# Minibinder mutations against methylated-DNA--protein-cysteine methyltransferase

The target was methylated-DNA--protein-cysteine methyltransferase from unclassified Planctomycetota.

Target sequence: MSPGKPREKSAPELLQDIRVQRVLATVDSIPRGRVASYGQVAEEAGLPRAARFVGSTLRRFVNHSGVPWHRVLGSDGTIRVAGGTARDQAQLLRAEGVAVKNGRVRLEDCGWDPED

Starting binder: SKRRRRRRLFRWFKFLYKRLKEILGDDEEEIRRRLEKVFEAVKEEYGVEDMTFEEFMEELLAA

Backbone model:
Amino acid sequence: MSPGKPREKSAPELLQDIRVQRVLATVDSIPRGRVASYGQVAEEAGLPRAARFVGSTLRRFVNHSGVPWHRVLGSDGTIRVAGGTARDQAQLLRAEGVAVKNGRVRLEDCGWDPED
Amino acid sequence: SKRRRRRRLFRWFKFLYKRLKEILGDDEEEIRRRLEKVFEAVKEEYGVEDMTFEEFMEELLAA
């Protein structure tokens, strides 16, 4: 057991940065069967032009947040994560009724509209 | 817009409440203390400075 990771300390780390909280809260609100781009999440989190920050936040906190990270894609609909994680993302999306072809989703078919 | 900022504020705080419940369990007094600290720090930015924290929490938990 690593001395730098007591169980209660993992969860508080996501609470220390308002930007992280806003990104995770935004992703958490994407409904089942809908998807959003990294840039759209950034805009909804009040962090315009911060798509890279969204990506790094999701990578850093995926195991501690429980948010539906699999619903976030590139603006062209592509799965941006690599390797086995890409396979996992496609499977999770398909389980929600989202069609995934060659690592790509048609955003016009299932894009999230946060105003509705 | 005001409606948009209000929606984003409640979305954010619903997420915070859920995470604080996971950490603090049934310690509702401490959960509310932590939420109040953040709410007071951001309420002007979100255009809700006339709203009391108690009013905010009632609406947050009713949804």

All structures and binding effects were predicted by computer, not measured.

## Round 1: R11V+F15L

With R11V+F15L present, the binder's predicted hold loosened greatly. Binder R11 had hydrogen-bonded to target S29 and formed a salt bridge with E44, while binder F15 lay against target L14, L24, A25 and D28. The mutant could not be placed reliably, so its contacts were unknown. The starting design remained the incumbent.

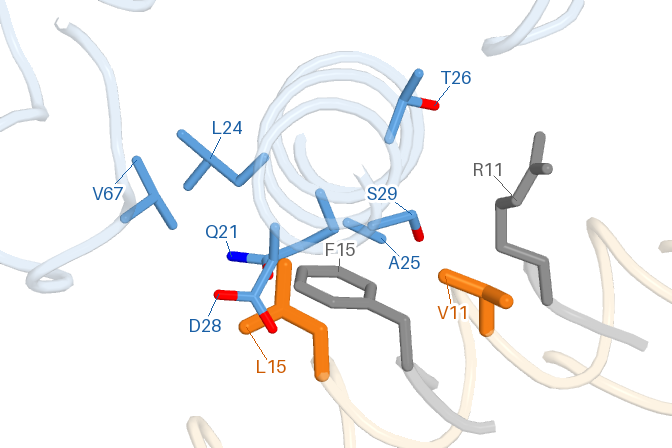
R11V+F15L near target L24, A25, D28 and S29, with old side chains gray, new ones orange and target residues blue. Here and below, any dashes link polar atoms that lie close in one sampled model; some don't hold up in repeat predictions, and the text doesn't count them.

## Round 2: R7L+K18E

R7L+K18E versus the incumbent: about equivalent in predicted binding, and not kept. Binder R7 gave up salt bridges to target E44 and E115, and binder K18 its bridge to target D28. Binder R3 picked up target E115, which may have offset the loss.

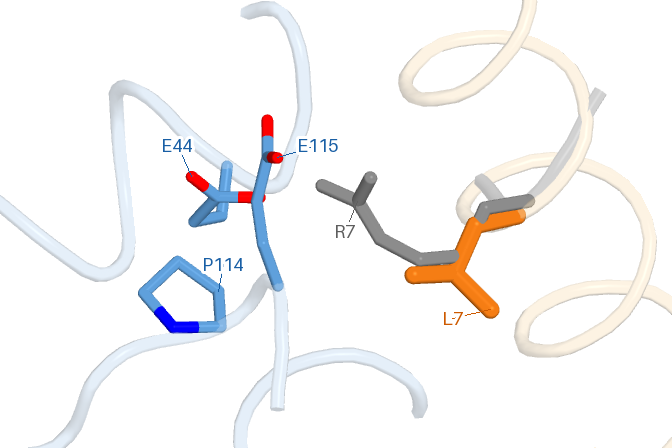
R7L near target E44, P114 and E115.

## Round 3: L16E+I23F

The predicted effect of L16E+I23F on binding was a large reduction. Binder E16 still met target Q21, but binder F23 lost the isoleucine's contacts with target A11, P12 and L15, and the binder shifted. Either the new charge or the bulkier ring may have unseated it.

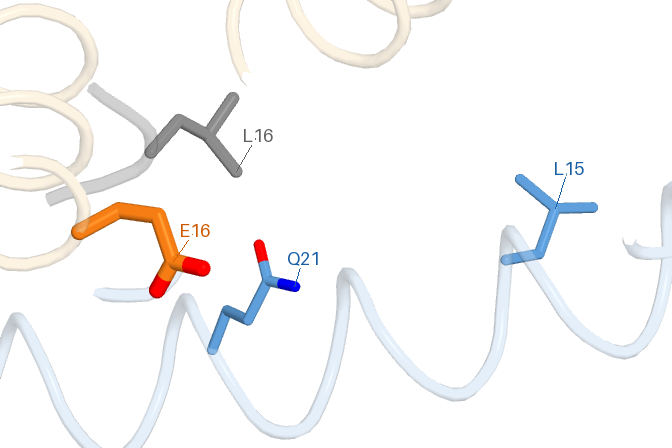
L16E near target L15 and Q21.

## Round 4: R11M+W12F

When it came to R11M+W12F, modelled binding got better, and this design became the incumbent. Binder M11 traded the arginine's polar bonds to target S29 and E44 for packing against A25 and T26. Binder F12 kept the tryptophan's contacts with target I18, Q21 and R22, minus the hydrogen bond to Q21. Nonpolar packing apparently suited this target helix, though neither mutation was tested alone.

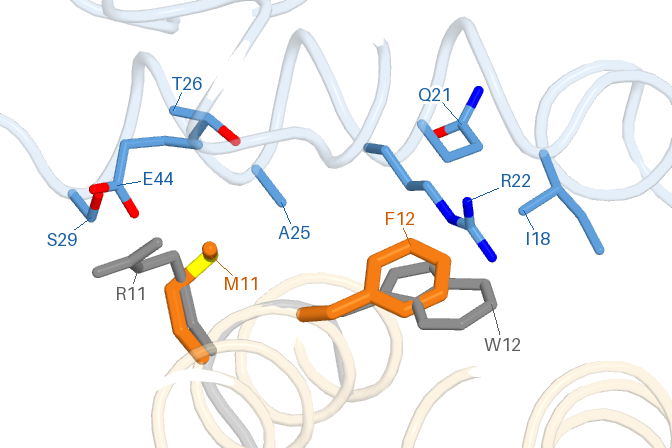
R11M+W12F near target I18, Q21, R22, A25 and T26.

## Round 5: E29A+R34H

Here is what E29A+R34H did: it raised predicted affinity, and joined R11M+W12F in the incumbent. Binder position 29 had no lasting target contact before or after. Binder R34 had reached only target A11, whereas the histidine also met P12 and L15, and binder I23 gained target S10 and L14. The compact ring plausibly fitted this nonpolar patch better, but E29A may have helped indirectly.

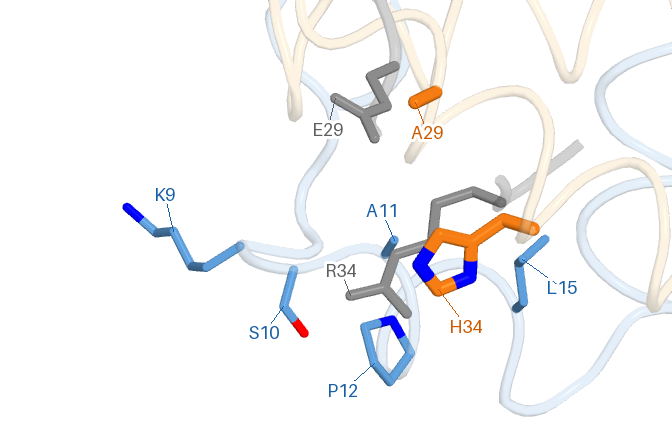
E29A+R34H, shown with target S10, A11, P12 and L15.

## Round 6: R8V+H34R

Once R8V+H34R was in place, the computed hold loosened sharply. Binder V8 could not keep the salt bridge to target E44, and restoring binder R34 gave up target P12 and L15. Both losses probably mattered.

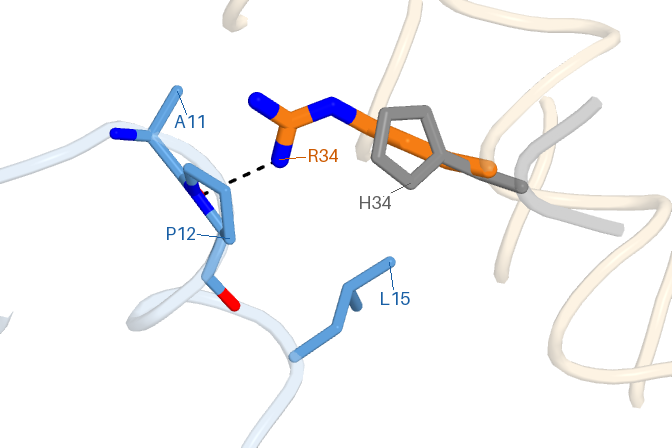
H34R near target A11, P12 and L15.

## Round 7: L16I+H34M

L16I+H34M against the incumbent: predicted to be much weaker. Binder I16 still touched target Q21, and binder M34 still covered target A11, P12 and L15. The contacts did not explain the drop.

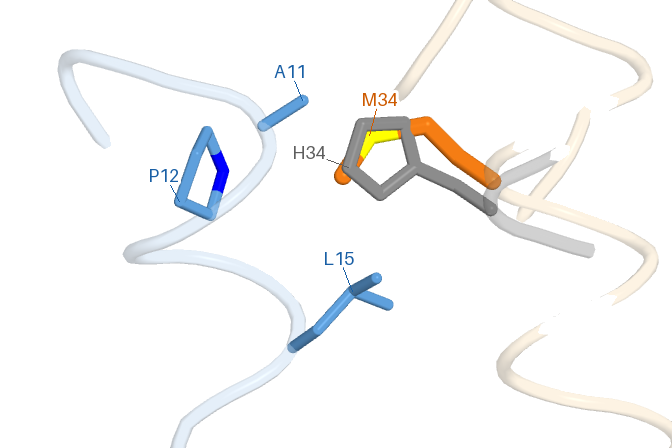
H34M near target A11, P12 and L15.

## Round 8: R19M+L20P

The computed effect of R19M+L20P was a steep reduction in binding. Binder R19 had rested on target P6, L14 and S65 and hydrogen-bonded to the S65 backbone; methionine kept only L14. Binder P20 lost the leucine's contacts with target A11 and L14, and the pose moved. Proline lacks a backbone NH and may have distorted the binder's first helix.

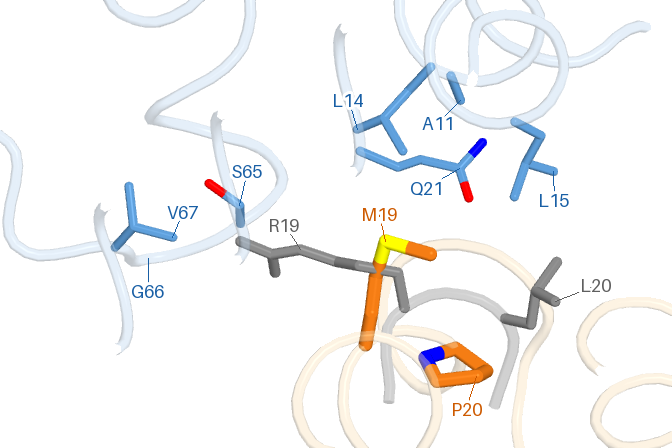
R19M+L20P near target A11, L14 and S65.

## Round 9: M11T+H34F

As for M11T+H34F, predicted binding got worse. Binder T11 only grazed target A25 and S29, where methionine had packed against A25 and T26. Binder F34 retained the histidine's partners. Threonine's shorter reach was a plausible cause, though the ring swap could not be excluded.

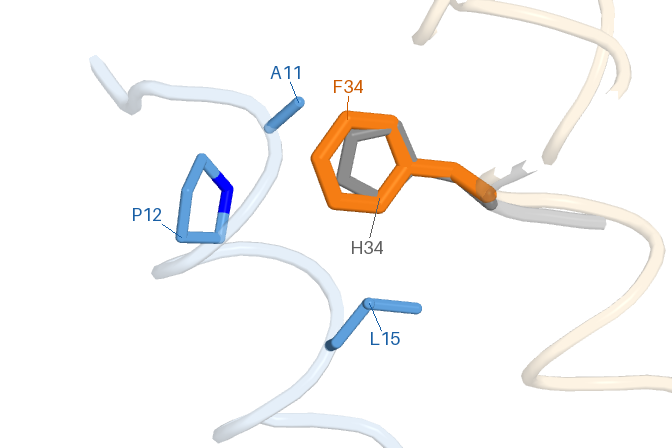
H34F near target A11, P12 and L15.

## Round 10: R19A+E22I

What R19A+E22I did was lower predicted affinity substantially. Binder A19 lost all the arginine's contacts, including the hydrogen bond to the target S65 backbone, and binder I22 no longer met target P6. Alanine was presumably too short to reach these target loops.

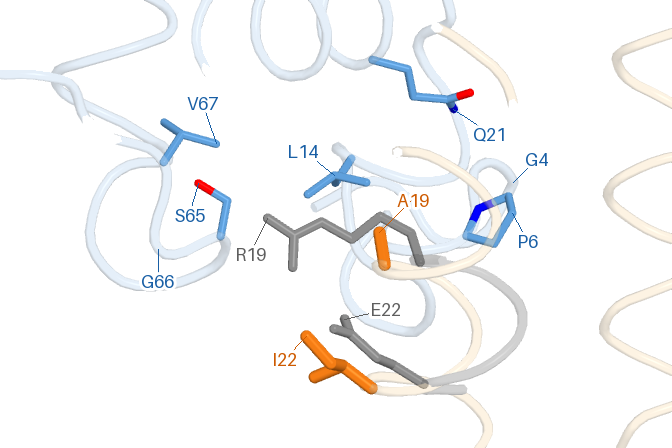
R19A+E22I near target P6, L14 and S65.

## Round 11: R7T+R8N

With R7T+R8N present, the modelled hold loosened. Binder T7 lost the salt bridges to target E44 and E115, while binder N8 replaced its bridge to target E44 with hydrogen bonds. Neutral side chains seemed a poorer match for this acidic patch.

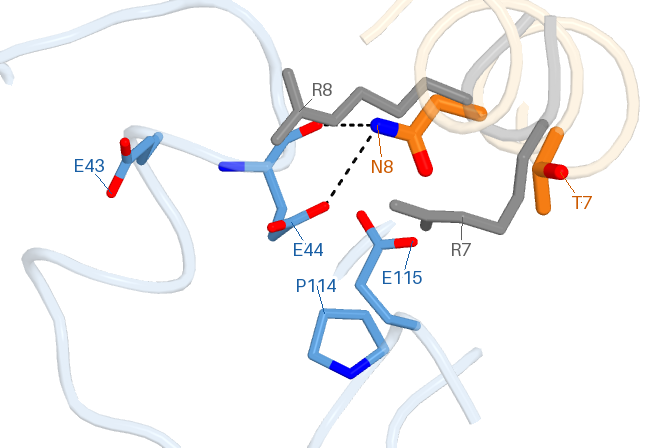
R7T+R8N near target E43, E44, P114 and E115.

## Round 12: F15M+R19K

F15M+R19K versus the incumbent: far weaker in the prediction. Binder F15 had sat against target L24, A25, D28 and V67, with binder R19 reaching target S65. No dependable pose emerged for the mutant. Lysine preserved the charge, so losing the aromatic ring, the guanidinium group or both may have been responsible.

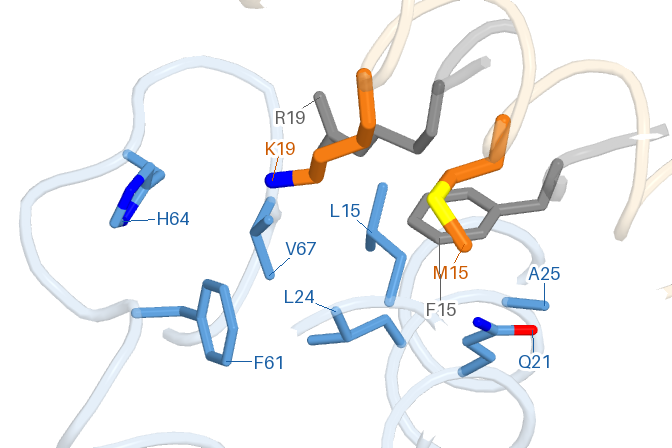
F15M+R19K, shown with target Q21, L24, A25 and V67.

## Round 13: E22F+I23Y

The effect of E22F+I23Y, judged against the incumbent, was a reduction in predicted binding. Binder F22 left target P6 and only brushed target R7. Binder Y23 kept target L14 and made a backbone hydrogen bond with target R7, but lost S10. Binder L20 and V38 also lost target A11 and L15, respectively, suggesting that the larger rings disturbed nearby packing.

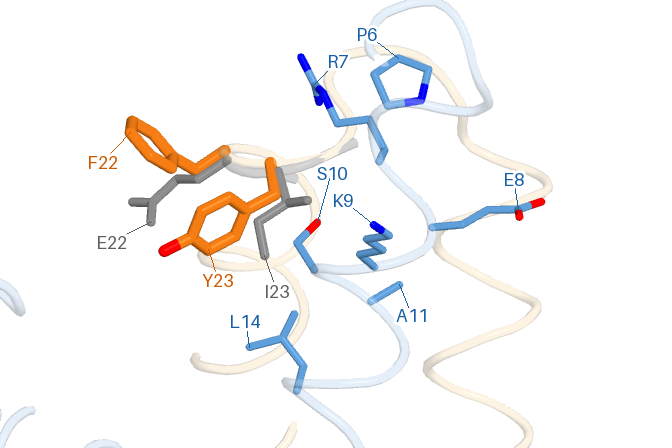
E22F+I23Y near target P6, R7, S10 and L14.

## Round 14: M11I+R19N

When it came to M11I+R19N, computed binding got worse. Binder I11 met target S29 instead of A25 and T26. Binder N19 kept target L14 but lost P6 and S65. Both positions appeared to benefit from longer side chains.

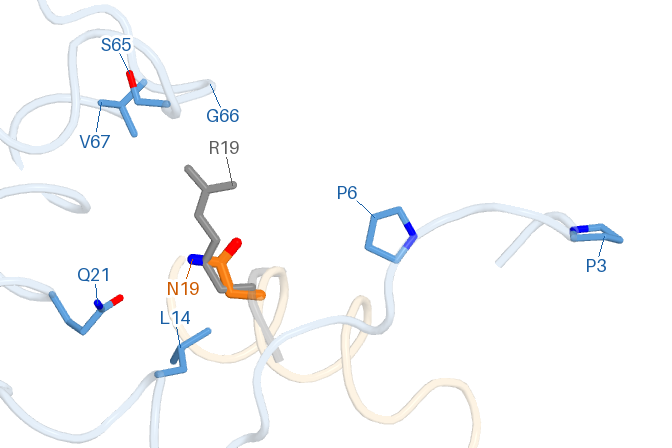
R19N near target P6, L14 and S65.

## Round 15: I23Y+Y46Q

Here is what I23Y+Y46Q did: it greatly lowered predicted affinity. Binder Y46 had both packed against and hydrogen-bonded to target R22, which glutamine scarcely reached. Binder Y23 exchanged target S10 for A11. The drop exceeded that of round 13, which shared I23Y, hinting that binder Y46 mattered.

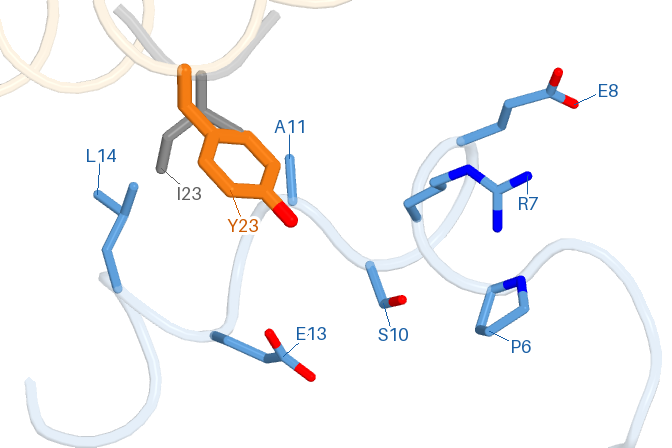
I23Y near target S10, A11 and L14.

## Round 16: F15W+E22L

With F15W+E22L in place, the predicted hold loosened markedly. Binder W15 gained target Q21 but lost V67, and binder L22 lost target P6. The salt bridge from binder K18 to target D28 also disappeared. Tryptophan may have been too large for the phenylalanine's site.

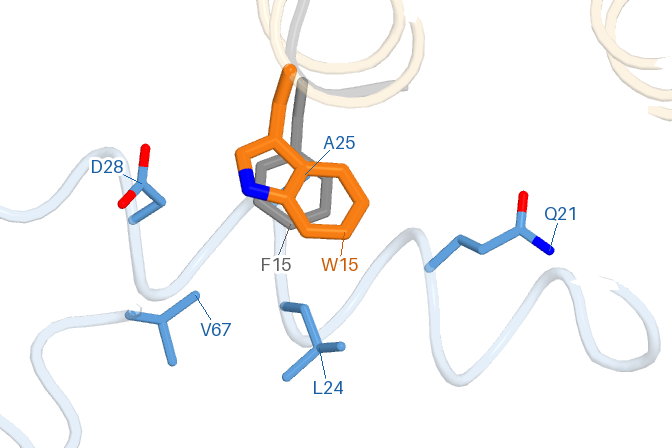
F15W near target Q21, L24, A25, D28 and V67.

## Round 17: R7Y+V42D

R7Y+V42D against the incumbent: weaker, as modelled. Binder D42 gained a salt bridge to target R22, but binder Y7 lost those to target E44 and E115, and binder M11 came away from target A25 and T26. The new bridge apparently did not cover these losses.

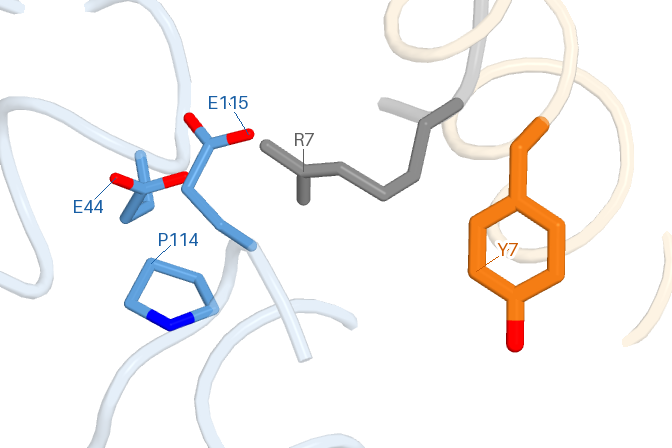
R7Y near target E44, P114 and E115.

## Round 18: V42A+E45Y

The predicted effect of V42A+E45Y was a large reduction in binding. Binder Y45 lay against target R22 in place of the glutamate's salt bridge, and binder Y46 stopped packing there. Binder A42 lost only a marginal contact. The new ring may have both removed a useful charge pair and displaced its neighbor.

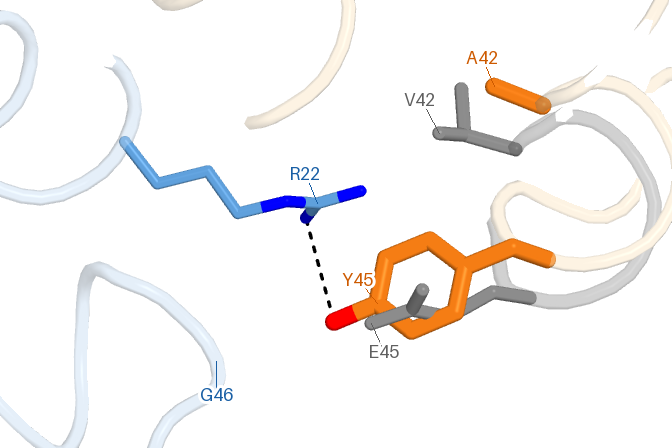
V42A+E45Y near target R22 and G46.

## The final design: R11M+W12F+E29A+R34H

The best design came from round 5 and was predicted to bind far better than the start, with a confidently modelled interface.

Final sequence: SKRRRRRRLFMFFKFLYKRLKEILGDDEAEIRRHLEKVFEAVKEEYGVEDMTFEEFMEELLAA

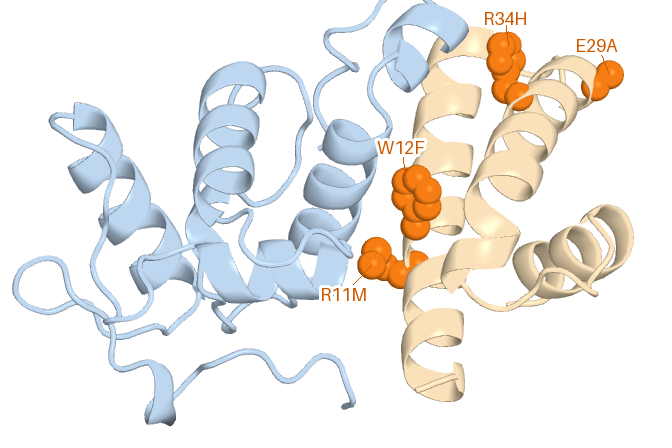
The final complex, with the target pale blue, the binder pale orange and the side chains of R11M+W12F+E29A+R34H as orange spheres.

Mutations always came in pairs, so preferences at single positions are inferences. The predictions favored a nonpolar center of binder M11, F12 and F15 against the target helix spanning I18 to D28. Beside it, they favored aliphatic binder L20 and I23 on target L14, and binder H34 on target A11, P12 and L15. At the edges, they favored binder R19 reaching the target S65 backbone, arginines near binder positions 7 and 8 facing target E44 and E115, and acidic binder E45 with aromatic Y46 at target R22.

The predictions disfavored designs with β-branched residues at binder position 11, proline at 20, aromatic rings at 23, or the tested replacements for F15, L16, R19 and H34, even when a replacement touched the same target residues.